Designing a nanobody against a bacterial 2-dehydro-3-deoxyphosphogluconate aldolase

Target sequence: MKSIDRVFPTGLCGVIRTDDADAAFQACLAAIEGGIGTIEVTTTVPSWYEIVRGLIGTTLGKIPIGVGTVWDPGAVGDAKEAGADFIVTPVLLPEVADACRKEDVLCVLGALTPTEIYHARLAGANLVKIFPVGPVGGPDYIKSLLGPMGGVPLWASGGVEIEQIPAYLRLGVKAVGLTGALFPAEALARRDMEAVRERAARAADAAAAARGD

Starting nanobody, numbered sequentially along the chain: EVQLVESGGGVVQPGGSLRLSCAASGFTISDFVMYWYRQAAGIERELIASILTRWRGYYVDSVKGRFTISRDNSENTMYLQMNSLRAEDTGLYYCARFKTPSSYRGLPTDEDLGYWGQGTLVTVSS

Computed backbone of the complex, before any changes:
């Protein structure tokens, strides 16, 4: 199992969710070329298993790839076989965490509230994905959580804009998840991979600025 | 028609350098992810480097830091600069492209890759 810092080397994760397998693959490569250091392929993308293998193969294993929207513990084995570095659940699912422990793969459990975060850690989550962070207050919500729960490794996702990346990273979250801000539906529909690459470059620049680069 | 022609192979002493070329015709090289493979005697072809459609290259650990993949779009040509060559680098070197830009099946088999060159031989001997 890779460490959190090796899975999220830039603190950014591109989360692809679309019903077009070819657009998903091309968009993930465009995001990587633009500077996104980690990709989550959701199980809602057709052919997600092959896409994960393709991304790993094309990048020679140098870019961490995970599988998200994992409801079923059986999918953990499939994801590990494809070469996935981490698993993300949409909600708190202890049976998926058990499967991650058995497969020795990094486990990210979805949560929103302090009680859910506590139970996600009790279930064995290595990282807790706070979702949807934007609607509940964005960086201010994360700051409030870290008061009593400092030391819990957090991932902020859901409604995150590129301009907010420095605020989240400066709070000490391990990852910031980007969906529509990186992969706009209209860009995917048009196969406009230059737009994805440009957004990825803006996100990478914002993350670098947070580190003082 | 799509063609890939490798050149630049030869015999070199350990620690030496070679630059391989992959001249492409029938397509625009910057529209595709391009690959370098090598094949030692009695071993399956192995992917050793890839270059994305703009400039990012990736390498297997055994060649990282020694090999550099690049392209010259004005010449429609991809390169592999090989420095600090070792005896285990001996083999046939192929460039390759998938049949379609949408191929996402992981490391390709010969049937998945529609276009290969004929290979250029690199021999590293003392």
């Amino acid at each position: 199992m890779k460490s959190i810092d090796r899975v999220f080397p830039t603190g950014l994760c591109g989360v692809i969710r679309t019903d077009d397998a070819d657009a998903a693959f091309q968009a993930c490569l465009a995001a990587i070329e633009g500077g996104i250091g980690t990709i989550e392929v959701t199980t809602t993308v057709p052919s997600w298993y092959e896409i994960v293998r393709g991304l790993i193969g094309t990048t020679l294993g140098k870019i961490p790839i995970g599988v998200g929207t994992v409801w079923d513990p059986g999918a953990v084995g499939d994801a590990k076989e494809a070469g996935a570095d981490f698993i993300v659940t949409p909600v708190l699912l202890p049976e998926v965490a058990d499967a991650c422990r058995k497969e020795d793969v990094l486990c990210v459990l979805g949560a929103l509230t302090p009680t859910e975060i506590y139970h996600a850690r009790l279930a064995g989550a290595n990282l807790v994905k706070i979702f949807p962070v934007g609607p509940v207050g964005g960086p201010d919500y994360i700051k409030s959580l870290l008061g009593p729960m400092g030391g819990v490794p957090l991932w902020a996702s859901g409604g995150v804009e590129i301009e907010q990346i420095p605020a989240y990273l400066r709070l000490g979250v391990k990852a910031v998840g980007l969906t529509g801000a990186l992969f706009p539906a209209e860009a995917l529909a048009r196969r406009d991979m230059e737009a994805v690459r440009e957004r990825a470059a803006r996100a990478a620049d914002a993350a670098a600025a947070a580190r003082g680069d | 028609e799509v063609q890939l022609v490798e050149s630049g192979g030869g015999v070199v002493q350990p620690g030496g350098s070679l630059r391989l070329s992959c001249a492409a015709s029938g397509f625009t090289i910057s529209d595709f992810v391009m690959y370098w493979y090598r094949q030692a005697a009695g071993i399956e072809r192995e992917l050793i480097a890839s270059i994305l459609t703009r400039w990012r290259g990736y390498y297997v650990d055994s060649v990282k830091g020694r090999f550099t993949i690049s392209r010259d779009n004005s010449e429609n040509t991809m390169y592999l600069q090989m420095n600090s060559l070792r005896a285990e680098d001996t083999g046939l070197y192929y460039c390759a492209r998938f049949k379609t830009p949408s191929s996402y099946r992981g490391l390709p088999t010969d049937e998945d890759l529609g276009y290969w060159g004929q290979g250029t031989l690199v021999t590293v001997s003392s």

All structures and outcomes here come from computation, not experiment.

1. Problem: The starting nanobody is the first baseline. Its CDR2 Leu52 rests on target Glu33, and its CDR3 Tyr104 lies against target Ala21, Asp22, Phe25, Ser47, Glu50 and Ile51. What does L52F/Y104T do? Solution: Predicted affinity falls sharply, and no reliable pose emerges. Threonine probably cannot cover the ring's broad patch, though either edit could be responsible.

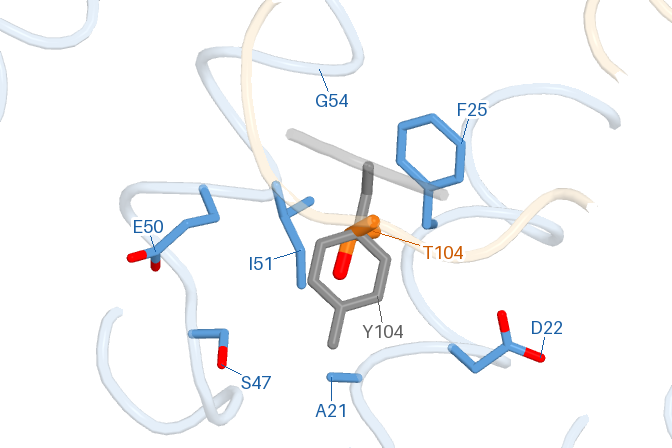
Y104T near target Phe25, Glu50 and Ile51, with the old side chain gray, the new one orange and target residues blue. Throughout, dashed lines are the polar contacts of just the one model drawn; only those that persist from model to model count as bonds in the text.

2. Problem: In CDR3, Ser102 touches target Asp22, at the edge of the patch under Tyr104. How does S102K/Y104W fare? Solution: Computed binding goes far down, leaving the nanobody's placement uncertain. Lysine could complement aspartate, but either larger side chain may crowd the site.

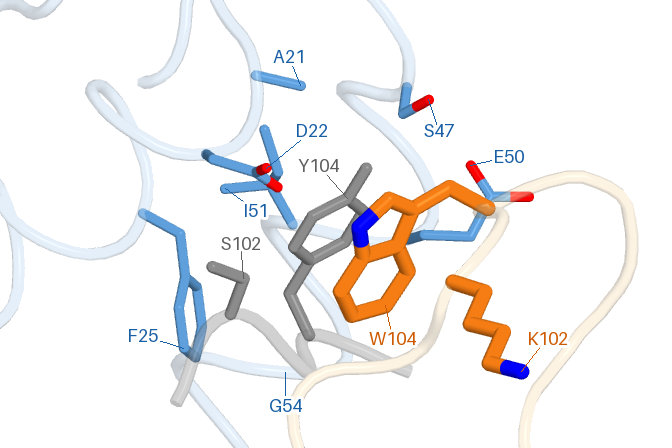
S102K/Y104W laid onto the baseline pose, near target Asp22, Phe25 and Glu50.

3. Problem: What happens when Y104D alone replaces the ring beside target Phe25 and Ile51? Solution: It is predicted to destabilize the complex severely, with no dependable pose. Aspartate likely sacrifices nonpolar contact while bringing negative charge near target Asp22 and Glu50.

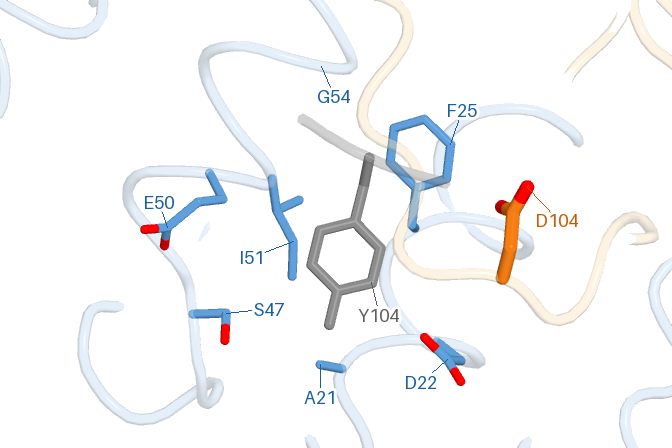
Y104D laid onto the baseline pose, near target Asp22, Phe25, Glu50 and Ile51.

4. Problem: Tyr58 in CDR2 lies against target Thr59, Leu60, Lys62 and Ile63, mostly loop residues. What follows from Y58L? Solution: Predicted affinity falls steeply, and the binding geometry is unresolved. Leucine is hydrophobic but may lack the reach and flat face of a ring.

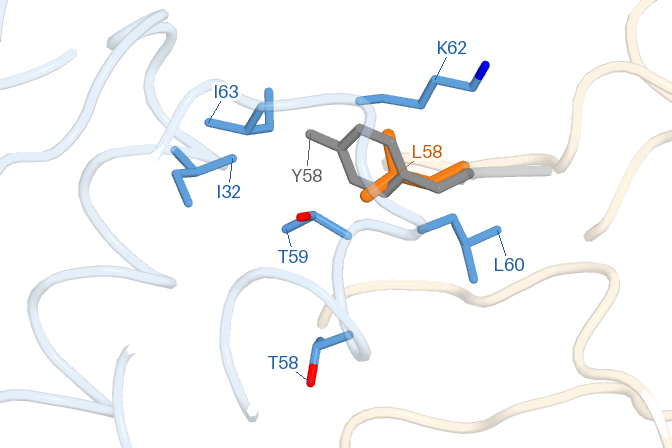
Y58L beside target Thr59, Leu60, Lys62 and Ile63.

5. Problem: How does Y58H fare against the same target loop? Solution: Computed binding again goes far down, without a trustworthy pose. Histidine's ring is probably too small or too polar for this patch.

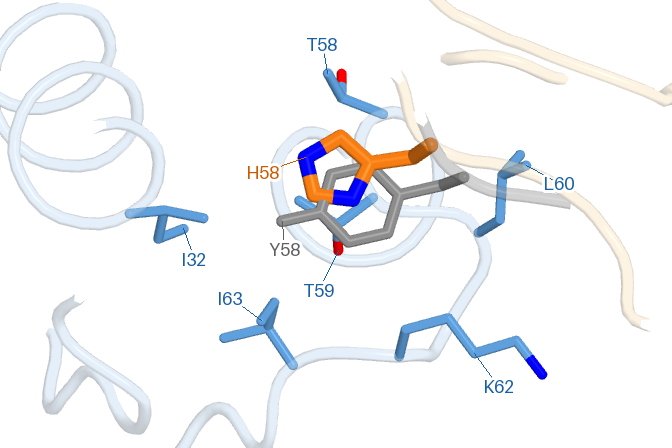
Y58H beside target Thr59, Leu60, Lys62 and Ile63.

6. Problem: Trp55 in CDR2 hydrogen-bonds through its backbone to target Glu33. What is the effect of W55Q? Solution: This candidate is predicted to destabilize the complex greatly and cannot be placed reliably. The backbone bond does not explain this, but the indole may support the loop's shape.

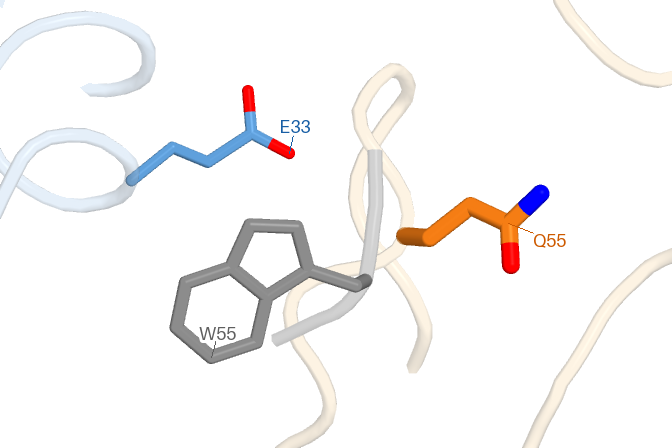
W55Q beside target Glu33.

7. Problem: Y58F removes the hydroxyl from the ring lying against target Thr59, Leu60, Lys62 and Ile63. What results? Solution: Predicted affinity rises sharply, making this the baseline. Phe58 keeps those contacts and adds target Ile32. Binder Trp55 now rests on target Glu33, and binder Ser102 reaches target Gln26. Binder Thr53 loses its hydrogen bond to Glu33, while binder Arg56 trades a bond to that residue's backbone for one from its own. Alongside the leucine and histidine results, this suggests the site prefers a fully nonpolar aromatic ring.

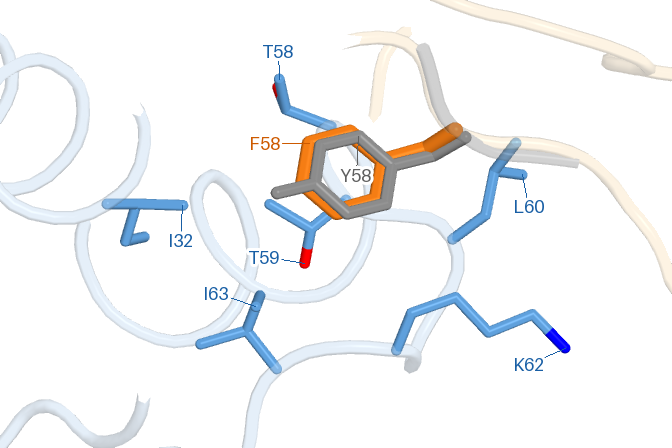
Y58F among target Ile32, Thr59, Leu60, Lys62 and Ile63.

8. Problem: Arg56 in CDR2 hydrogen-bonds to the backbone of target Ile32, and touches target Glu33 while bonding to it through its own backbone. What does R56P do? Solution: Computed binding goes down heavily. Pro56 makes no lasting contact, and binder Trp55 loses its bond to Glu33, although binder Thr53 gains bonds there. Proline lacks both arginine's donors and a backbone amide hydrogen, which likely disrupts this network.

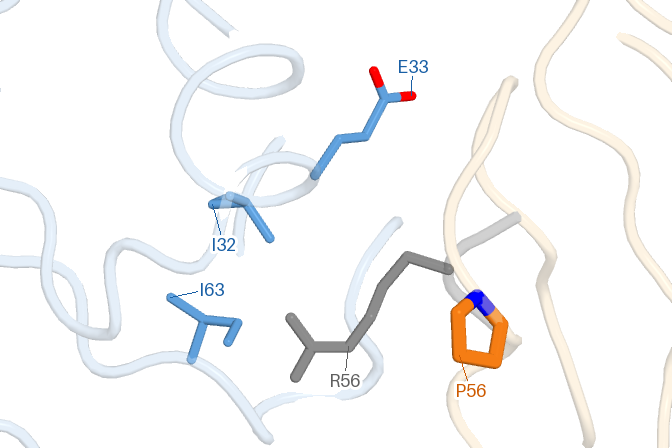
R56P near target Ile32, Glu33 and Ile63.

9. Problem: Val33 in CDR1 only grazes target Leu29 and Thr58. How does V33A compare? Solution: Predicted affinity falls. Ala33 brushes Thr58 alone, although binder Leu52 gains contact with target Ile32 and binder Thr53 a backbone bond to target Glu33. Valine may fill space that alanine leaves empty.

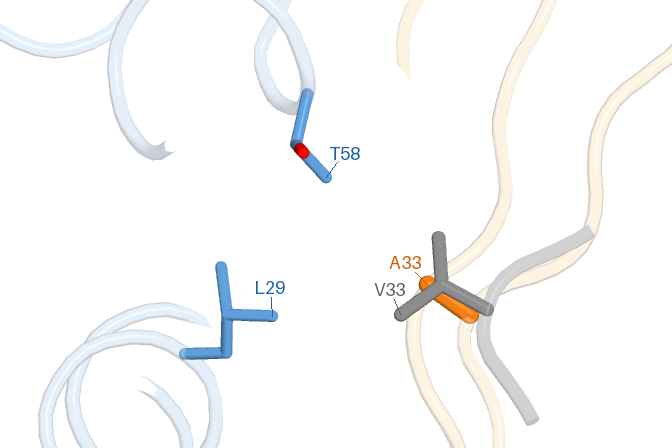
V33A near target Leu29 and Thr58.

10. Problem: Arg54 in CDR2 forms a salt bridge with target Glu194, bonds through its backbone to target Glu33, and touches both Glu33 and the like-charged target Arg197. Pro108 in CDR3 has no persistent contact. What comes of R54N/P108L? Solution: The pair is predicted to destabilize the complex strongly. Asn54 merely touches Glu33, while Leu108 reaches target Glu50 and Arg53. Binder Trp55 loses its hold on Glu33, and binder Tyr35 its hydrogen bond to target Thr58. The missing salt bridge is a plausible cause, but neither edit is tested alone.

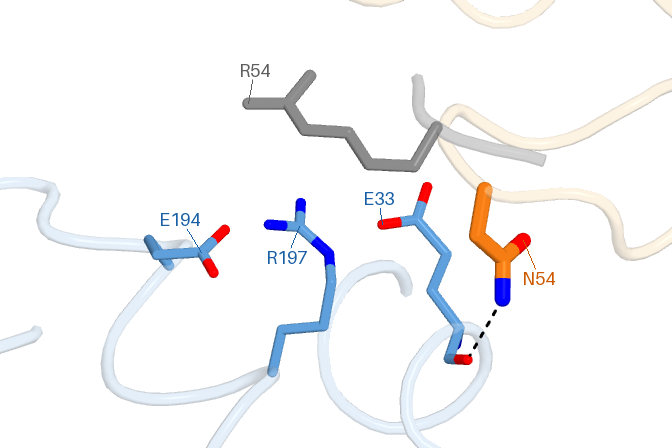
R54N near target Glu33, Glu194 and Arg197.

11. Problem: In CDR3, Phe98 skims target Thr58 and Leu107 sits on target Gly57. What does F98P/L107V do? Solution: Computed binding goes up, and this candidate becomes the baseline. Pro98 has no sustained contact, and Val107 stays on Gly57. The contacts do not explain the gain; one or both edits may favor a suitable loop shape.

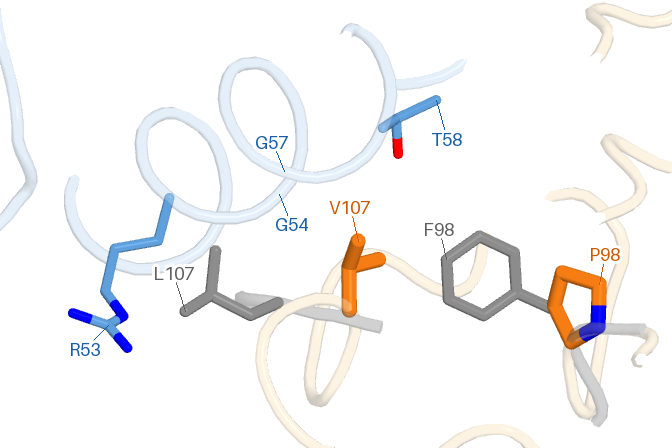
F98P/L107V near target Arg53, Gly54, Gly57 and Thr58.

12. Problem: Thr100 in CDR3 makes no regular contact with the target. Does T100S matter? Solution: Predicted affinity is about unchanged, so the baseline stays. Serine also finds no steady partner, suggesting that the lost methyl group contributes little.

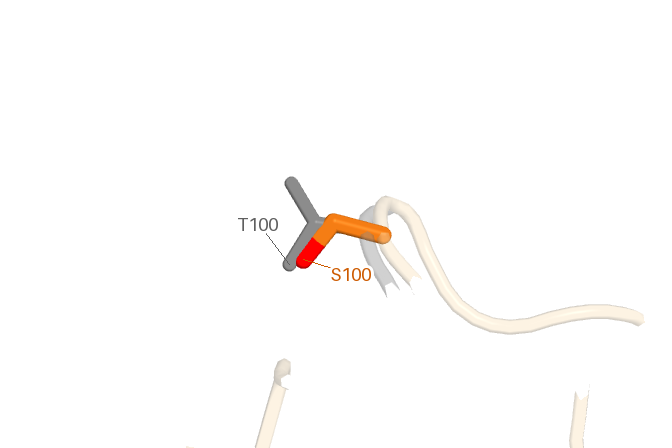
T100S, with no target residue close enough to draw.

13. Problem: Pro101 in CDR3 lightly touches target Gln26. What about P101S? Solution: Computed binding holds roughly level, and the baseline keeps proline. Serine makes the same glancing contact, so proline's rigidity seems dispensable here.

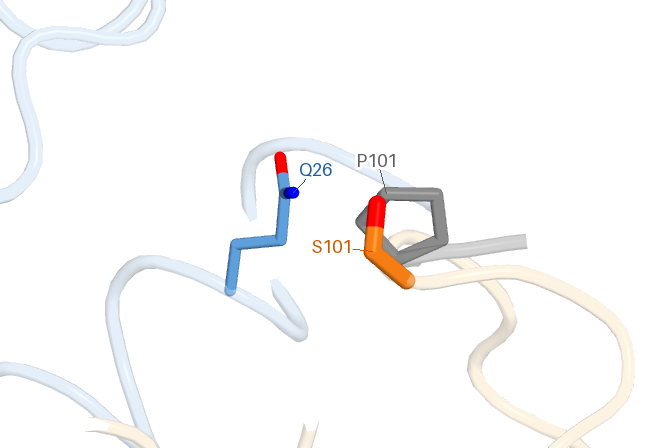
P101S near target Gln26.

14. Problem: Ile29 in CDR1 has no lasting contact with the target. Does I29F matter? Solution: It is predicted to stabilize the complex and joins the baseline. Phe29 also stays off the target, but binder Thr53 regains its hydrogen bond to target Glu33. Better packing inside the nanobody may help position CDR2.

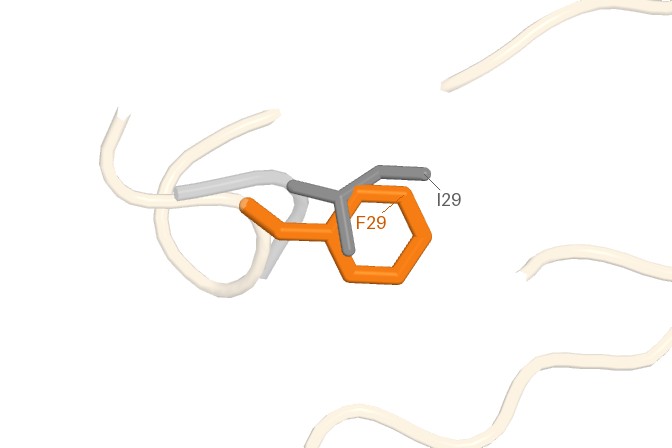
I29F, with no target residue close enough to draw.

15. Problem: Binder Tyr104 now covers target Ala21, Phe25, Ser47, Glu50 and Ile51. What does Y104F change? Solution: Predicted affinity stays about the same, and the baseline keeps tyrosine. Phe104 covers the same residues, though binder Val107 loses contact with target Gly57. The ring, rather than its hydroxyl, appears to do the work.

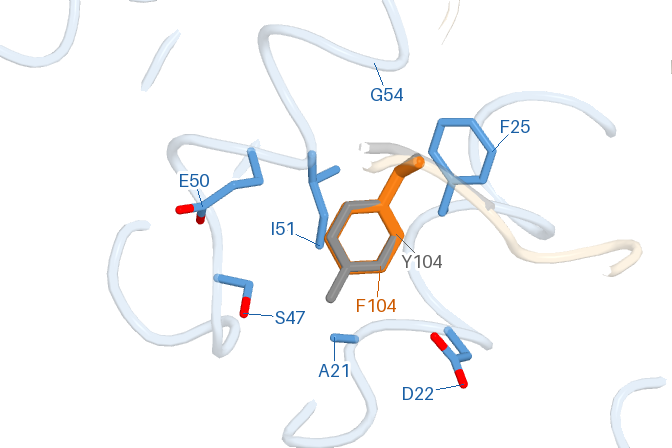
Y104F among target Ala21, Phe25, Ser47, Glu50 and Ile51.

16. Problem: Leu52 in CDR2 now nestles against target Leu29, Ile32 and Glu33. How does L52Y fare? Solution: Computed binding goes far down, with no credible pose. Tyrosine is probably too bulky for the space against this helix.

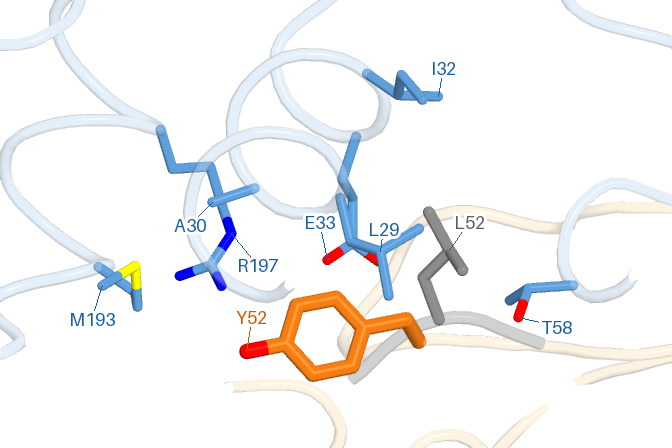
L52Y laid onto the baseline pose, near target Leu29, Ile32, Glu33 and Arg197.

17. Problem: What if L52N puts a side chain nearer leucine's size against the same target residues? Solution: Predicted affinity falls sharply, and the placement is again uncertain. A polar amide likely suits target Leu29 and Ile32 poorly, so both size and hydrophobicity seem to count.

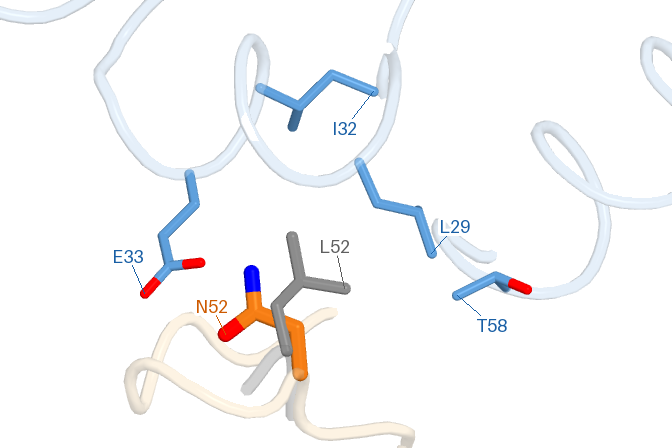
L52N near target Leu29, Ile32, Glu33 and Thr58.

The best design overall is candidate 14, carrying I29F/Y58F/F98P/L107V. Its predicted affinity is far above that of the start, and its interface is modelled with confidence.

Final sequence: EVQLVESGGGVVQPGGSLRLSCAASGFTFSDFVMYWYRQAAGIERELIASILTRWRGFYVDSVKGRFTISRDNSENTMYLQMNSLRAEDTGLYYCARPKTPSSYRGVPTDEDLGYWGQGTLVTVSS

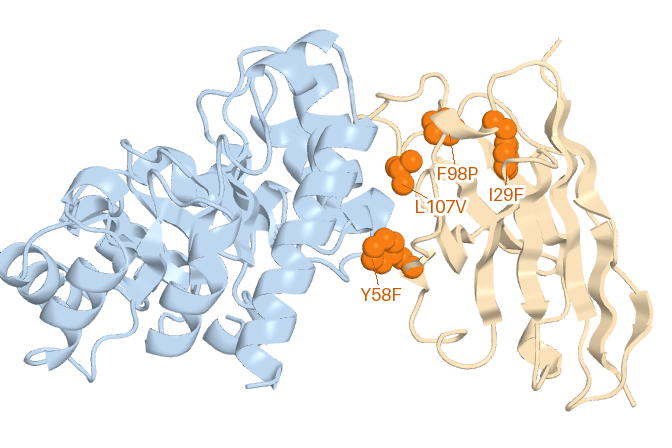
The final complex, with the target pale blue, the binder pale orange and side chains that differ from the start as orange spheres.

The predictions favor a binder with aromatic rings on separate patches: Phe58 against the target's Thr59 to Ile63 stretch, and tyrosine or phenylalanine at 104 against target Phe25 and Ile51. They also favor modest aliphatic side chains, with binder Leu52 on target Leu29 and Ile32, and binder Val33 on target Thr58.

The modelled polar contacts center on target Glu33, which hydrogen-bonds with binder Thr53, Arg54, Trp55 and Arg56, largely through their backbone. Binder Tyr35 and Ser50 bond to target Thr58, while binder Arg54 and Asp61 form salt bridges with target Glu194 and Lys62, respectively. In the binder, Phe29 and the Pro98/Val107 pair seem to help indirectly, and positions 100 and 101 tolerate serine.

The predictions argue against tyrosine or asparagine at binder position 52, leucine or histidine at 58, aspartate at 104 and alanine at 33. They also favor leaving the loop around target Glu33 intact, avoiding glutamine at 55 and proline at 56.